Client: How can a nanobody grip a mostly helical patch where small alanines, glycines and prolines lie among phenylalanines and charged side chains? The target is the heme-degrading monooxygenase HmoA from Actinomycetes.

Target: MALEIALIDVVAGQEEAFEAAYREARRQLTAAGALSIRMTRGIETPTRFVLLVEWDSVETHEAFRAGEGFPIWRGLIGPHFANAPHVEHFNDVEG

Starting nanobody: QVQLQESGGGLVQAGGSLRLSCAASGNISSIELMGWYRQAPGKEREFVAAINKGGGTFYADSVKGRFTISRDNAKNTVYLQMNSLKPEDTAVYYCASIDLDYWGQGTQVTVSS

The two are predicted to dock like this:
């Protein structure tokens, strides 16, 4: 199981449009096998968002990025990006 | 950094064909997903076609059977062959490195009735 973290900076003034686009686009993540999805907006920096997606593996997320849902996902949310998102995967730390 | 430049747009009669080209400044062989989007005046940008690193292709329902995407990694170029064009295909067409969020400047396609 792998947690995807995507740090997304949104063009100033487009935050609400980005949130609306995300609500439409998130079904593409679910259809691709996302186990959980959480989108968060920065309190100190409201133009900054963190997307948290749980996948059964990094390979499942990579398959989404290579498949039919990703162009739809990116086409909806991508117009609002101020820069390329930073994406990494993490394991749980037990205890 | 990859820069993308579209070409091949223009004015064409309904039922006609155009081939768009997207030249990249860098090697595209490692780029997972390349594609085309379009935006008509007053409308949101919409997905048209994508091709992945392994050659798998994906199309919007509105263009299936009429448009064909291909990539030539040796020439660092992605193509969109557009056949049986309709007036509703009129738009600015953008090439994209979808996974890296690099976009071209767009090329105008106008389909007259």
């Amino acid at each position: 199981m792998a947690l995807e973290i995507a740090l997304i900076d949104v063009v100033a003034g487009q935050e609400e449009a980005f949130e609306a686009a995300y609500r439409e686009a998130r079904r593409q993540l679910t259809a691709a096998g996302a186990l959980s999805i959480r989108m968060t907006r920065g309190i100190e920096t409201p133009t900054r968002f963190v997307l948290l997606v749980e996948w059964d593996s990094v390979e499942t997320h990579e398959a989404f990025r290579a498949g039919e849902g990703f162009p739809i996902w990116r086409g909806l949310i991508g117009p609002h990006f101020a820069n390329a998102p930073h994406v990494e995967h993490f394991n749980d730390v037990e205890g | 950094q990859v820069q993308l430049q579209e070409s091949g747009g223009g004015l064409v009669q309904a039922g006609g064909s155009l081939r768009l080209s997207c030249a990249a400044s860098g090697n595209i062989s490692s780029i997972e997903l390349m594609g085309w989007y379009r935006q008509a005046p007053g409308k949101e940008r919409e997905f048209v076609a994508a091709i992945n690193k392994g050659g798998g292709t994906f199309y919007a329902d509105s263009v299936k059977g009429r448009f064909t995407i291909s990539r030539d990694n040796a020439k660092n170029t992605v193509y969109l062959q557009m056949n049986s064009l309709k007036p509703e295909d009129t738009a600015v067409y953008y090439c994209a490195s979808i996974d890296l969020d690099y976009w071209g400047q767009g090329t105008q396609v106008t389909v007259s009735s």

Consultant: It has to cover nonpolar surface while leaving polar groups with partners or water. Every structure and outcome here is computed, and none is measured. Each candidate is compared with the parent, the best design so far. Substitutions are always in the binder, and the residues they contact are the target's.

Client: Take Leu33 to Pro with Asn52 to Ser. Leu33, in CDR1, rests on Phe70 and Pro71, while Asn52, in CDR2, hydrogen-bonds to the Ala66 backbone.

Consultant: The modelled interaction gets much weaker. No reliable binding arrangement emerges, so any explanation is inference, but proline may distort the loop.

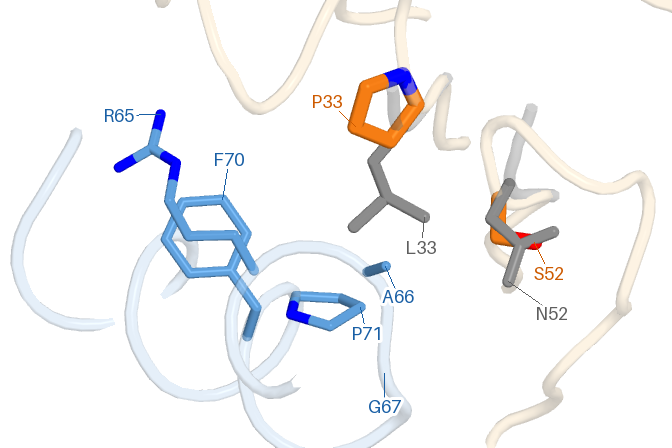
Leu33 to Pro and Asn52 to Ser are overlaid on the parent's pose near Ala66, Phe70 and Pro71, with old side chains gray, new ones orange and target residues blue. Throughout, dashed lines are the polar contacts of just the one model drawn; the description keeps to bonds found in a majority of the models.

Client: What about Ala50 to Gly with Phe58 to Leu, both in CDR2? Ala50 touches Pro71, and Phe58 covers Ala66, Gly67 and Glu68.

Consultant: That is predicted to be very harmful. The binder's placement becomes uncertain, perhaps because both substitutions remove packing surface.

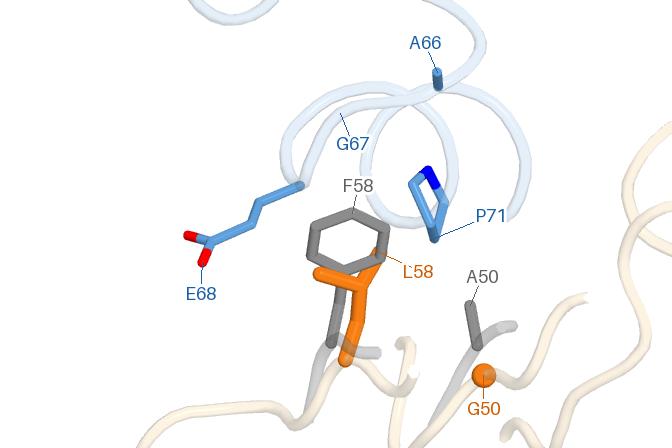
Phe58 to Leu and Ala50 to Gly appear beside target Gly67, Glu68 and Pro71.

Client: And Ala50 to Val, beside Pro71, with Asp101 to Glu? Asp101, in CDR3, grazes Arg74, Gly78 and Phe81.

Consultant: The modelled interaction weakens. There is no dependable pose, though valine might crowd Pro71.

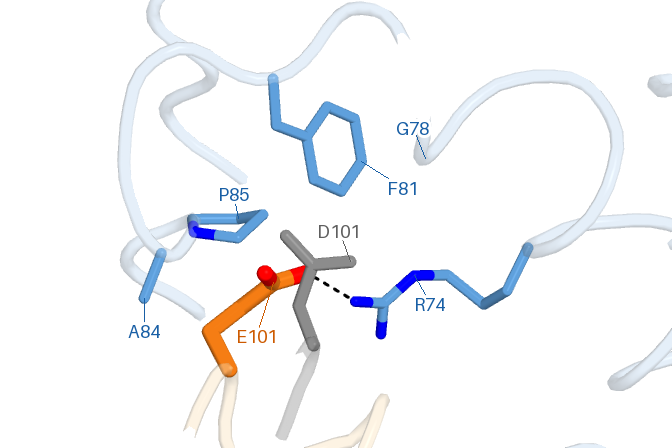
Asp101 to Glu is shown near target Arg74, Gly78 and Phe81.

Client: In CDR1, Glu32 lies against Ala66. Suppose Glu32 to Leu accompanies Leu33 to Ala, over Phe70 and Pro71.

Consultant: Predicted binding falls sharply. The complex is unresolved, but alanine plausibly leaves those target rings uncovered.

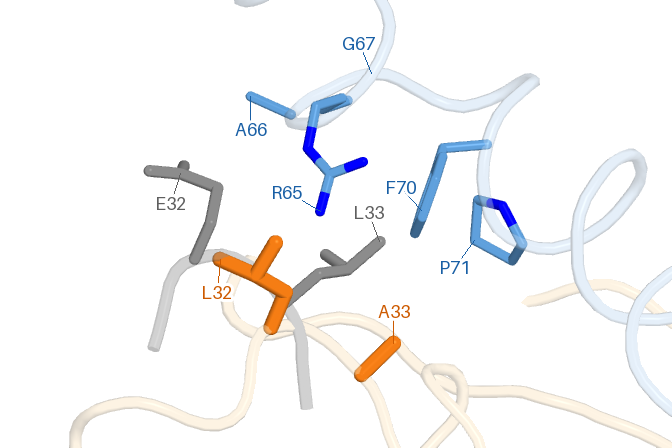
Leu33 to Ala and Glu32 to Leu appear with target Ala66, Phe70 and Pro71.

Client: How about Asn52 to Val, at the Ala66 hydrogen bond, with Asp101 to Glu, near Arg74?

Consultant: The pair is predicted to be very harmful, leaving no trustworthy pose. Valine's branched side chain may fit poorly there.

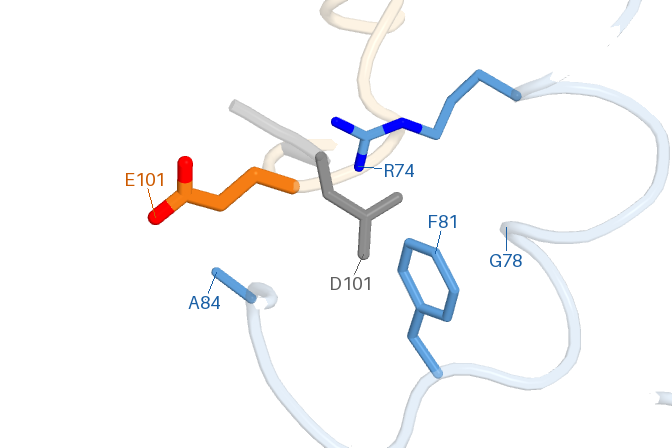
Asp101 to Glu is overlaid on the parent's pose near target Arg74 and Phe81.

Client: Consider Leu33 to Glu with Ile98 to Val. Both old residues contact Phe70 and Pro71, and Ile98, in CDR3, also meets Arg74.

Consultant: The modelled interaction becomes far weaker, with no settled placement. A charge against nonpolar rings is probably costly, and valine offers less reach.

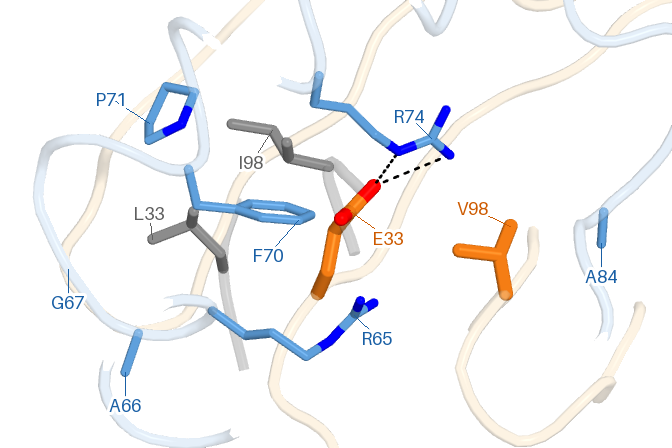
Leu33 to Glu and Ile98 to Val are drawn with target Phe70, Pro71 and Arg74.

Client: What of Glu32 to Asp, beside Ala66, with Gly56 to Ile? Gly56, in CDR2, has no consistent target partner.

Consultant: It is predicted to be harmful. The pose is uncertain, and contacts don't explain the loss.

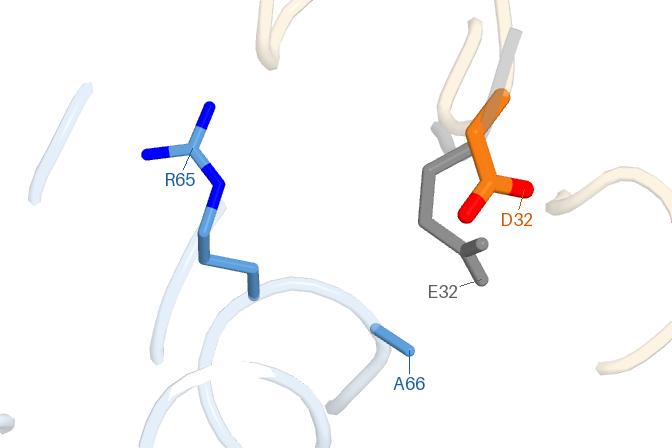
Glu32 to Asp is overlaid on the parent's pose beside target Arg65 and Ala66.

Client: And Leu33 to Phe, over Phe70 and Pro71, with Asp101 to Met, where aspartate skims Arg74, Gly78 and Phe81?

Consultant: The modelled interaction gets stronger, and this becomes the parent. Phe33 keeps leucine's partners and adds Ala66 and Gly67, while Met101 settles against the residues aspartate only skimmed. Broader nonpolar coverage probably helps, though neither substitution can be credited alone.

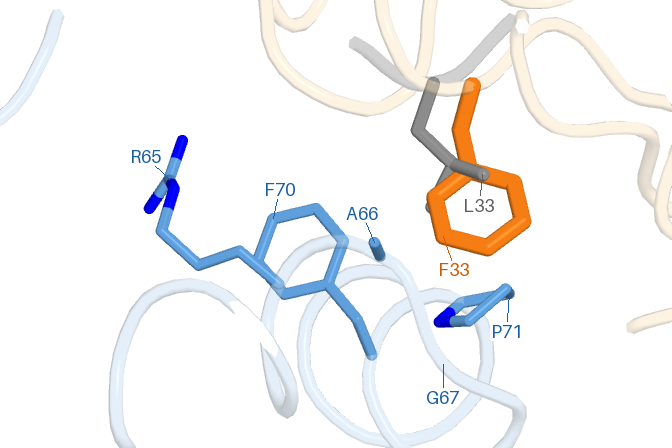
Leu33 to Phe is shown with target Ala66, Gly67, Phe70 and Pro71.

Client: Suppose Glu32 to Asn, at Ala66, joins Phe33 to Leu, replacing the ring that spans Ala66, Gly67, Phe70 and Pro71.

Consultant: Predicted binding is weaker. Leu33 reaches only Phe70 and Pro71, Asn32 just brushes Arg65 and Ala66, and binder Asn52 loses its hydrogen bond. The hold around Ala66 seems to loosen.

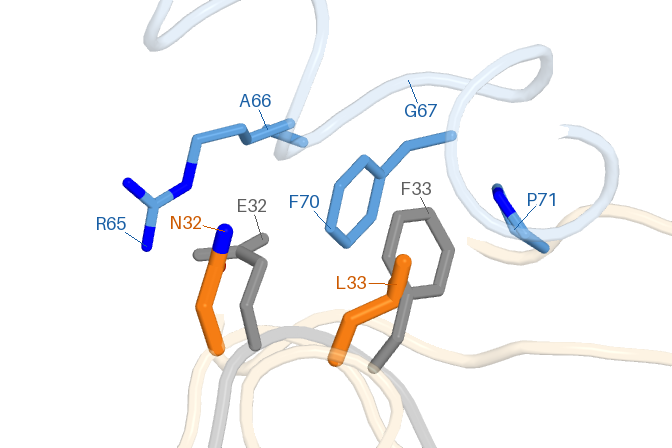
Phe33 to Leu and Glu32 to Asn appear near target Arg65, Ala66 and Phe70.

Client: What about Ile98 to Arg with Asp99 to Gln, in CDR3? Ile98 touches Phe70, Pro71 and Arg74, and Asp99's backbone hydrogen-bonds to Arg74.

Consultant: The prediction is a large loss, without a credible pose. The new arginine may be repelled by target Arg74.

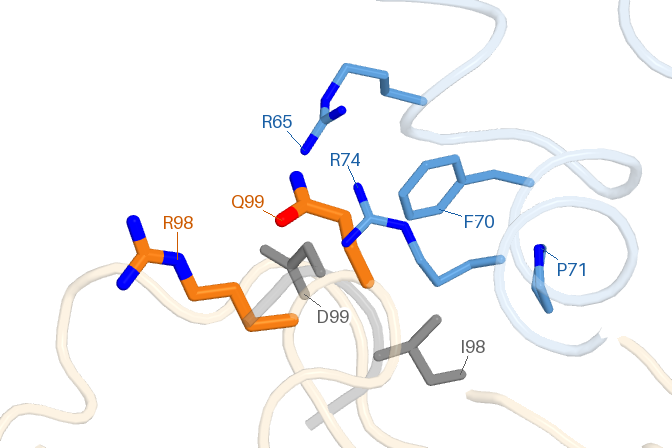
Ile98 to Arg and Asp99 to Gln are overlaid on the parent's pose near target Arg65, Phe70 and Arg74.

Client: Take Ala50 to Ser, at Pro71, with Phe58 to Ile, whose ring now lies on Gly67 and Glu68.

Consultant: Together they are predicted to be very harmful. Placement is unclear, but isoleucine may be a poor replacement for a flat ring.

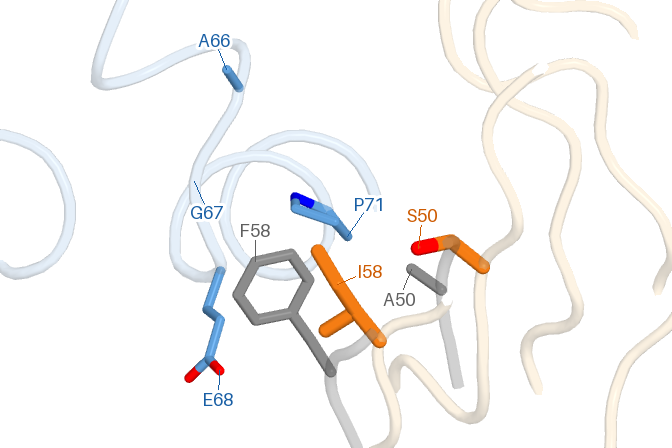
Phe58 to Ile and Ala50 to Ser are drawn beside target Gly67, Glu68 and Pro71.

Client: And Glu32 to Asp with Phe33 to Ile? Both old residues touch Ala66, and Phe33 also covers Gly67, Phe70 and Pro71.

Consultant: The modelled interaction gets weaker. Asp32 makes no lasting contact and Ile33 retains only Phe70 and Pro71, suggesting that both fall short.

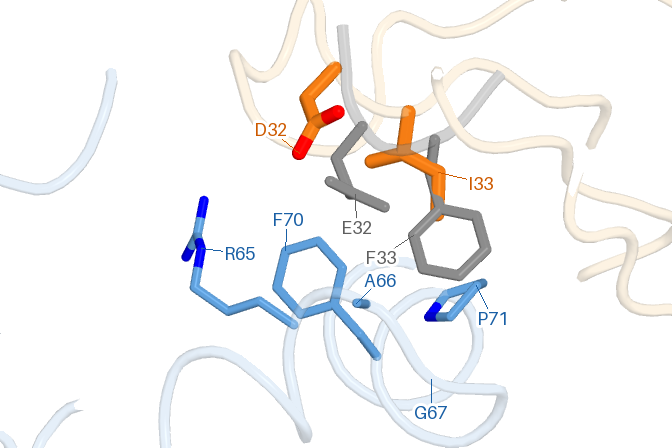
Phe33 to Ile and Glu32 to Asp appear with target Ala66, Phe70 and Pro71.

Client: How about Phe33 to Asp, on that same patch, with Asp99 to Ala, at the backbone bond to Arg74?

Consultant: Expected binding drops steeply, and no clear pose remains. As with glutamate, burying a carboxylate at position 33 is probably unfavorable.

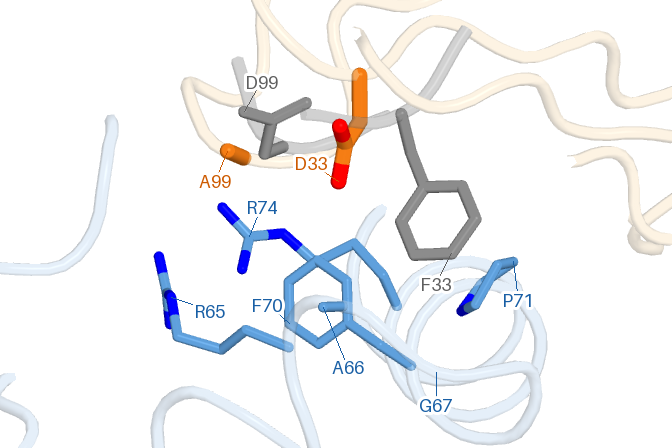
Phe33 to Asp and Asp99 to Ala are shown near target Phe70, Pro71 and Arg74.

Client: Consider Asn52 to Asp, at the Ala66 backbone bond, with Phe58 to Met, over Gly67 and Glu68.

Consultant: This candidate is predicted to be much weaker, with its geometry in doubt. Aspartate may sit badly near a backbone carbonyl, and methionine lacks the ring.

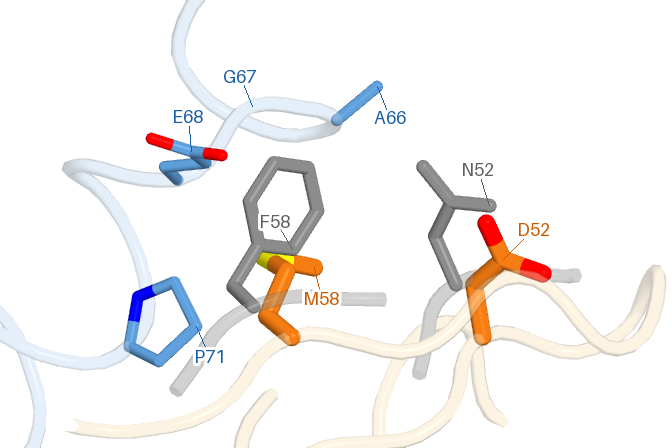
Phe58 to Met and Asn52 to Asp appear beside target Ala66, Gly67 and Glu68.

Client: What of Asn52 to Gly with Asp99 to Thr? The old residues hydrogen-bond to Ala66 and Arg74, respectively.

Consultant: The modelled interaction gets much stronger, and both are carried forward. Gly52 has no stable contact, while Thr99's backbone bonds to Arg65 and Arg74. The pose shifts. Binder framework Tyr37 moves its hydrogen bond from the backbone of Pro71 to that of Arg74, and trades Gly75 for Pro79. Binder Glu44 reaches Gln14, and Phe33 leaves Gly67. The gain may come from this reseating, which cannot be assigned to either substitution alone.

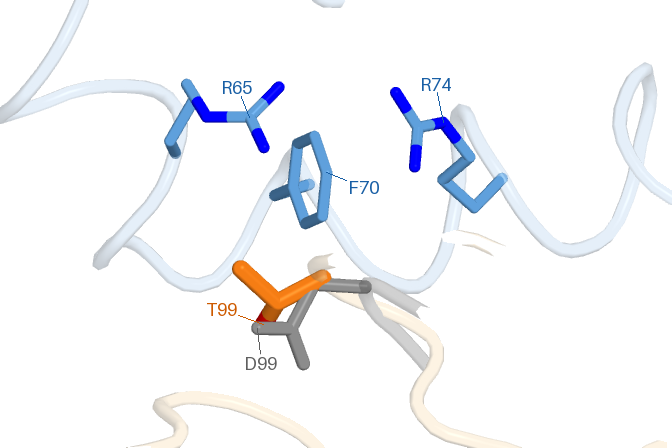
Asp99 to Thr is drawn with target Arg65, Phe70 and Arg74.

Client: Suppose Phe33 to Gly comes with Phe58 to Tyr. Phe33 now touches Ala66, Phe70 and Pro71, and Phe58 touches Glu68 and Pro71.

Consultant: That is predicted to be very harmful, with no reliable placement. Losing the ring at 33 is a plausible cause, so tyrosine's own effect is unknown.

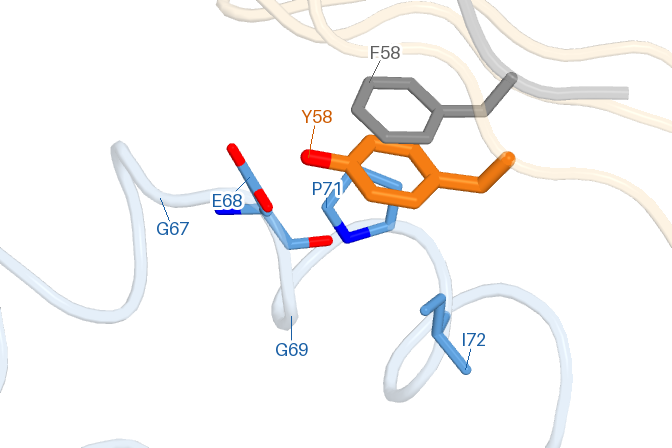
Phe58 to Tyr is shown near target Glu68, Pro71 and Ile72.

Client: And Phe33 to Trp, over Ala66, Phe70 and Pro71, with Leu100 to Tyr? Leu100, in CDR3, lightly brushes Arg74 and Ala84.

Consultant: The pair is predicted to be helpful and is kept. Trp33 covers Phe70 and Pro71 and hydrogen-bonds to the Arg65 backbone. Tyr100 only grazes Arg65, Arg74, Ala84 and Pro85, while binder Phe58 gains Ile72. Tryptophan's broad ring and NH donor may explain the gain, though tyrosine could contribute.

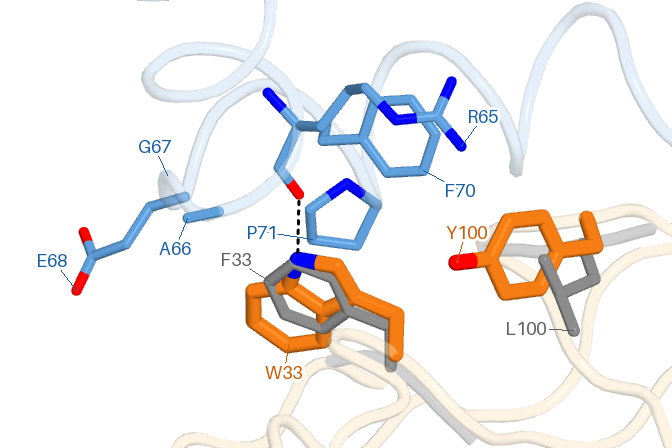
Phe33 to Trp and Leu100 to Tyr appear with target Arg65, Phe70 and Pro71.

Client: Which design is best overall?

Consultant: That one, with Trp33, Gly52, Thr99, Tyr100 and Met101. Its modelled interaction is far stronger than the starting design's, and its interface is confidently predicted.

Final nanobody: QVQLQESGGGLVQAGGSLRLSCAASGNISSIEWMGWYRQAPGKEREFVAAIGKGGGTFYADSVKGRFTISRDNAKNTVYLQMNSLKPEDTAVYYCASITYMYWGQGTQVTVSS

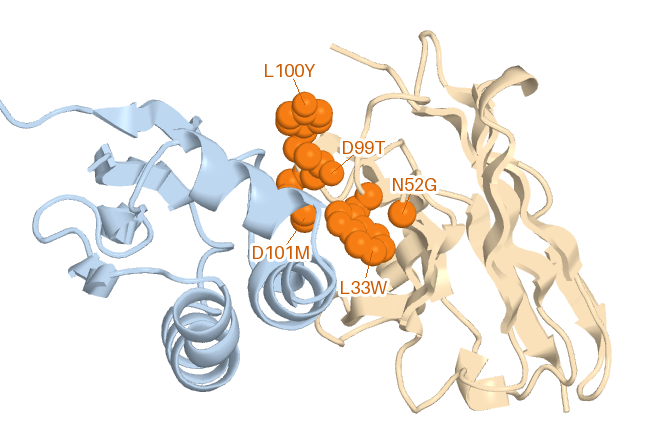
The whole final complex shows the target in pale blue and the binder in pale orange, with side chains that differ from the start as orange spheres.

Client: So what does this target want from a binder?

Consultant: The predictions favor nonpolar coverage combined with backbone hydrogen bonds. That means a large aromatic at binder position 33 over target Phe70 and Pro71, phenylalanine at 58 against Glu68, Pro71 and Ile72, and a flexible nonpolar chain such as Met101 along Arg74, Gly78, Phe81 and Pro85. Binder Ile98 and Thr99 hold Arg74 through their backbones, and Gly52 is favored together with Thr99. The framework contributes too, with Tyr37 and Arg45 flanking target Pro79 and bonding to nearby backbone.

The predictions disfavor small or charged residues at 33, nonaromatic replacements at 58, arginine at 98, shortening Glu32 and altering Ala50. All of these come from paired substitutions, so each preference remains an inference.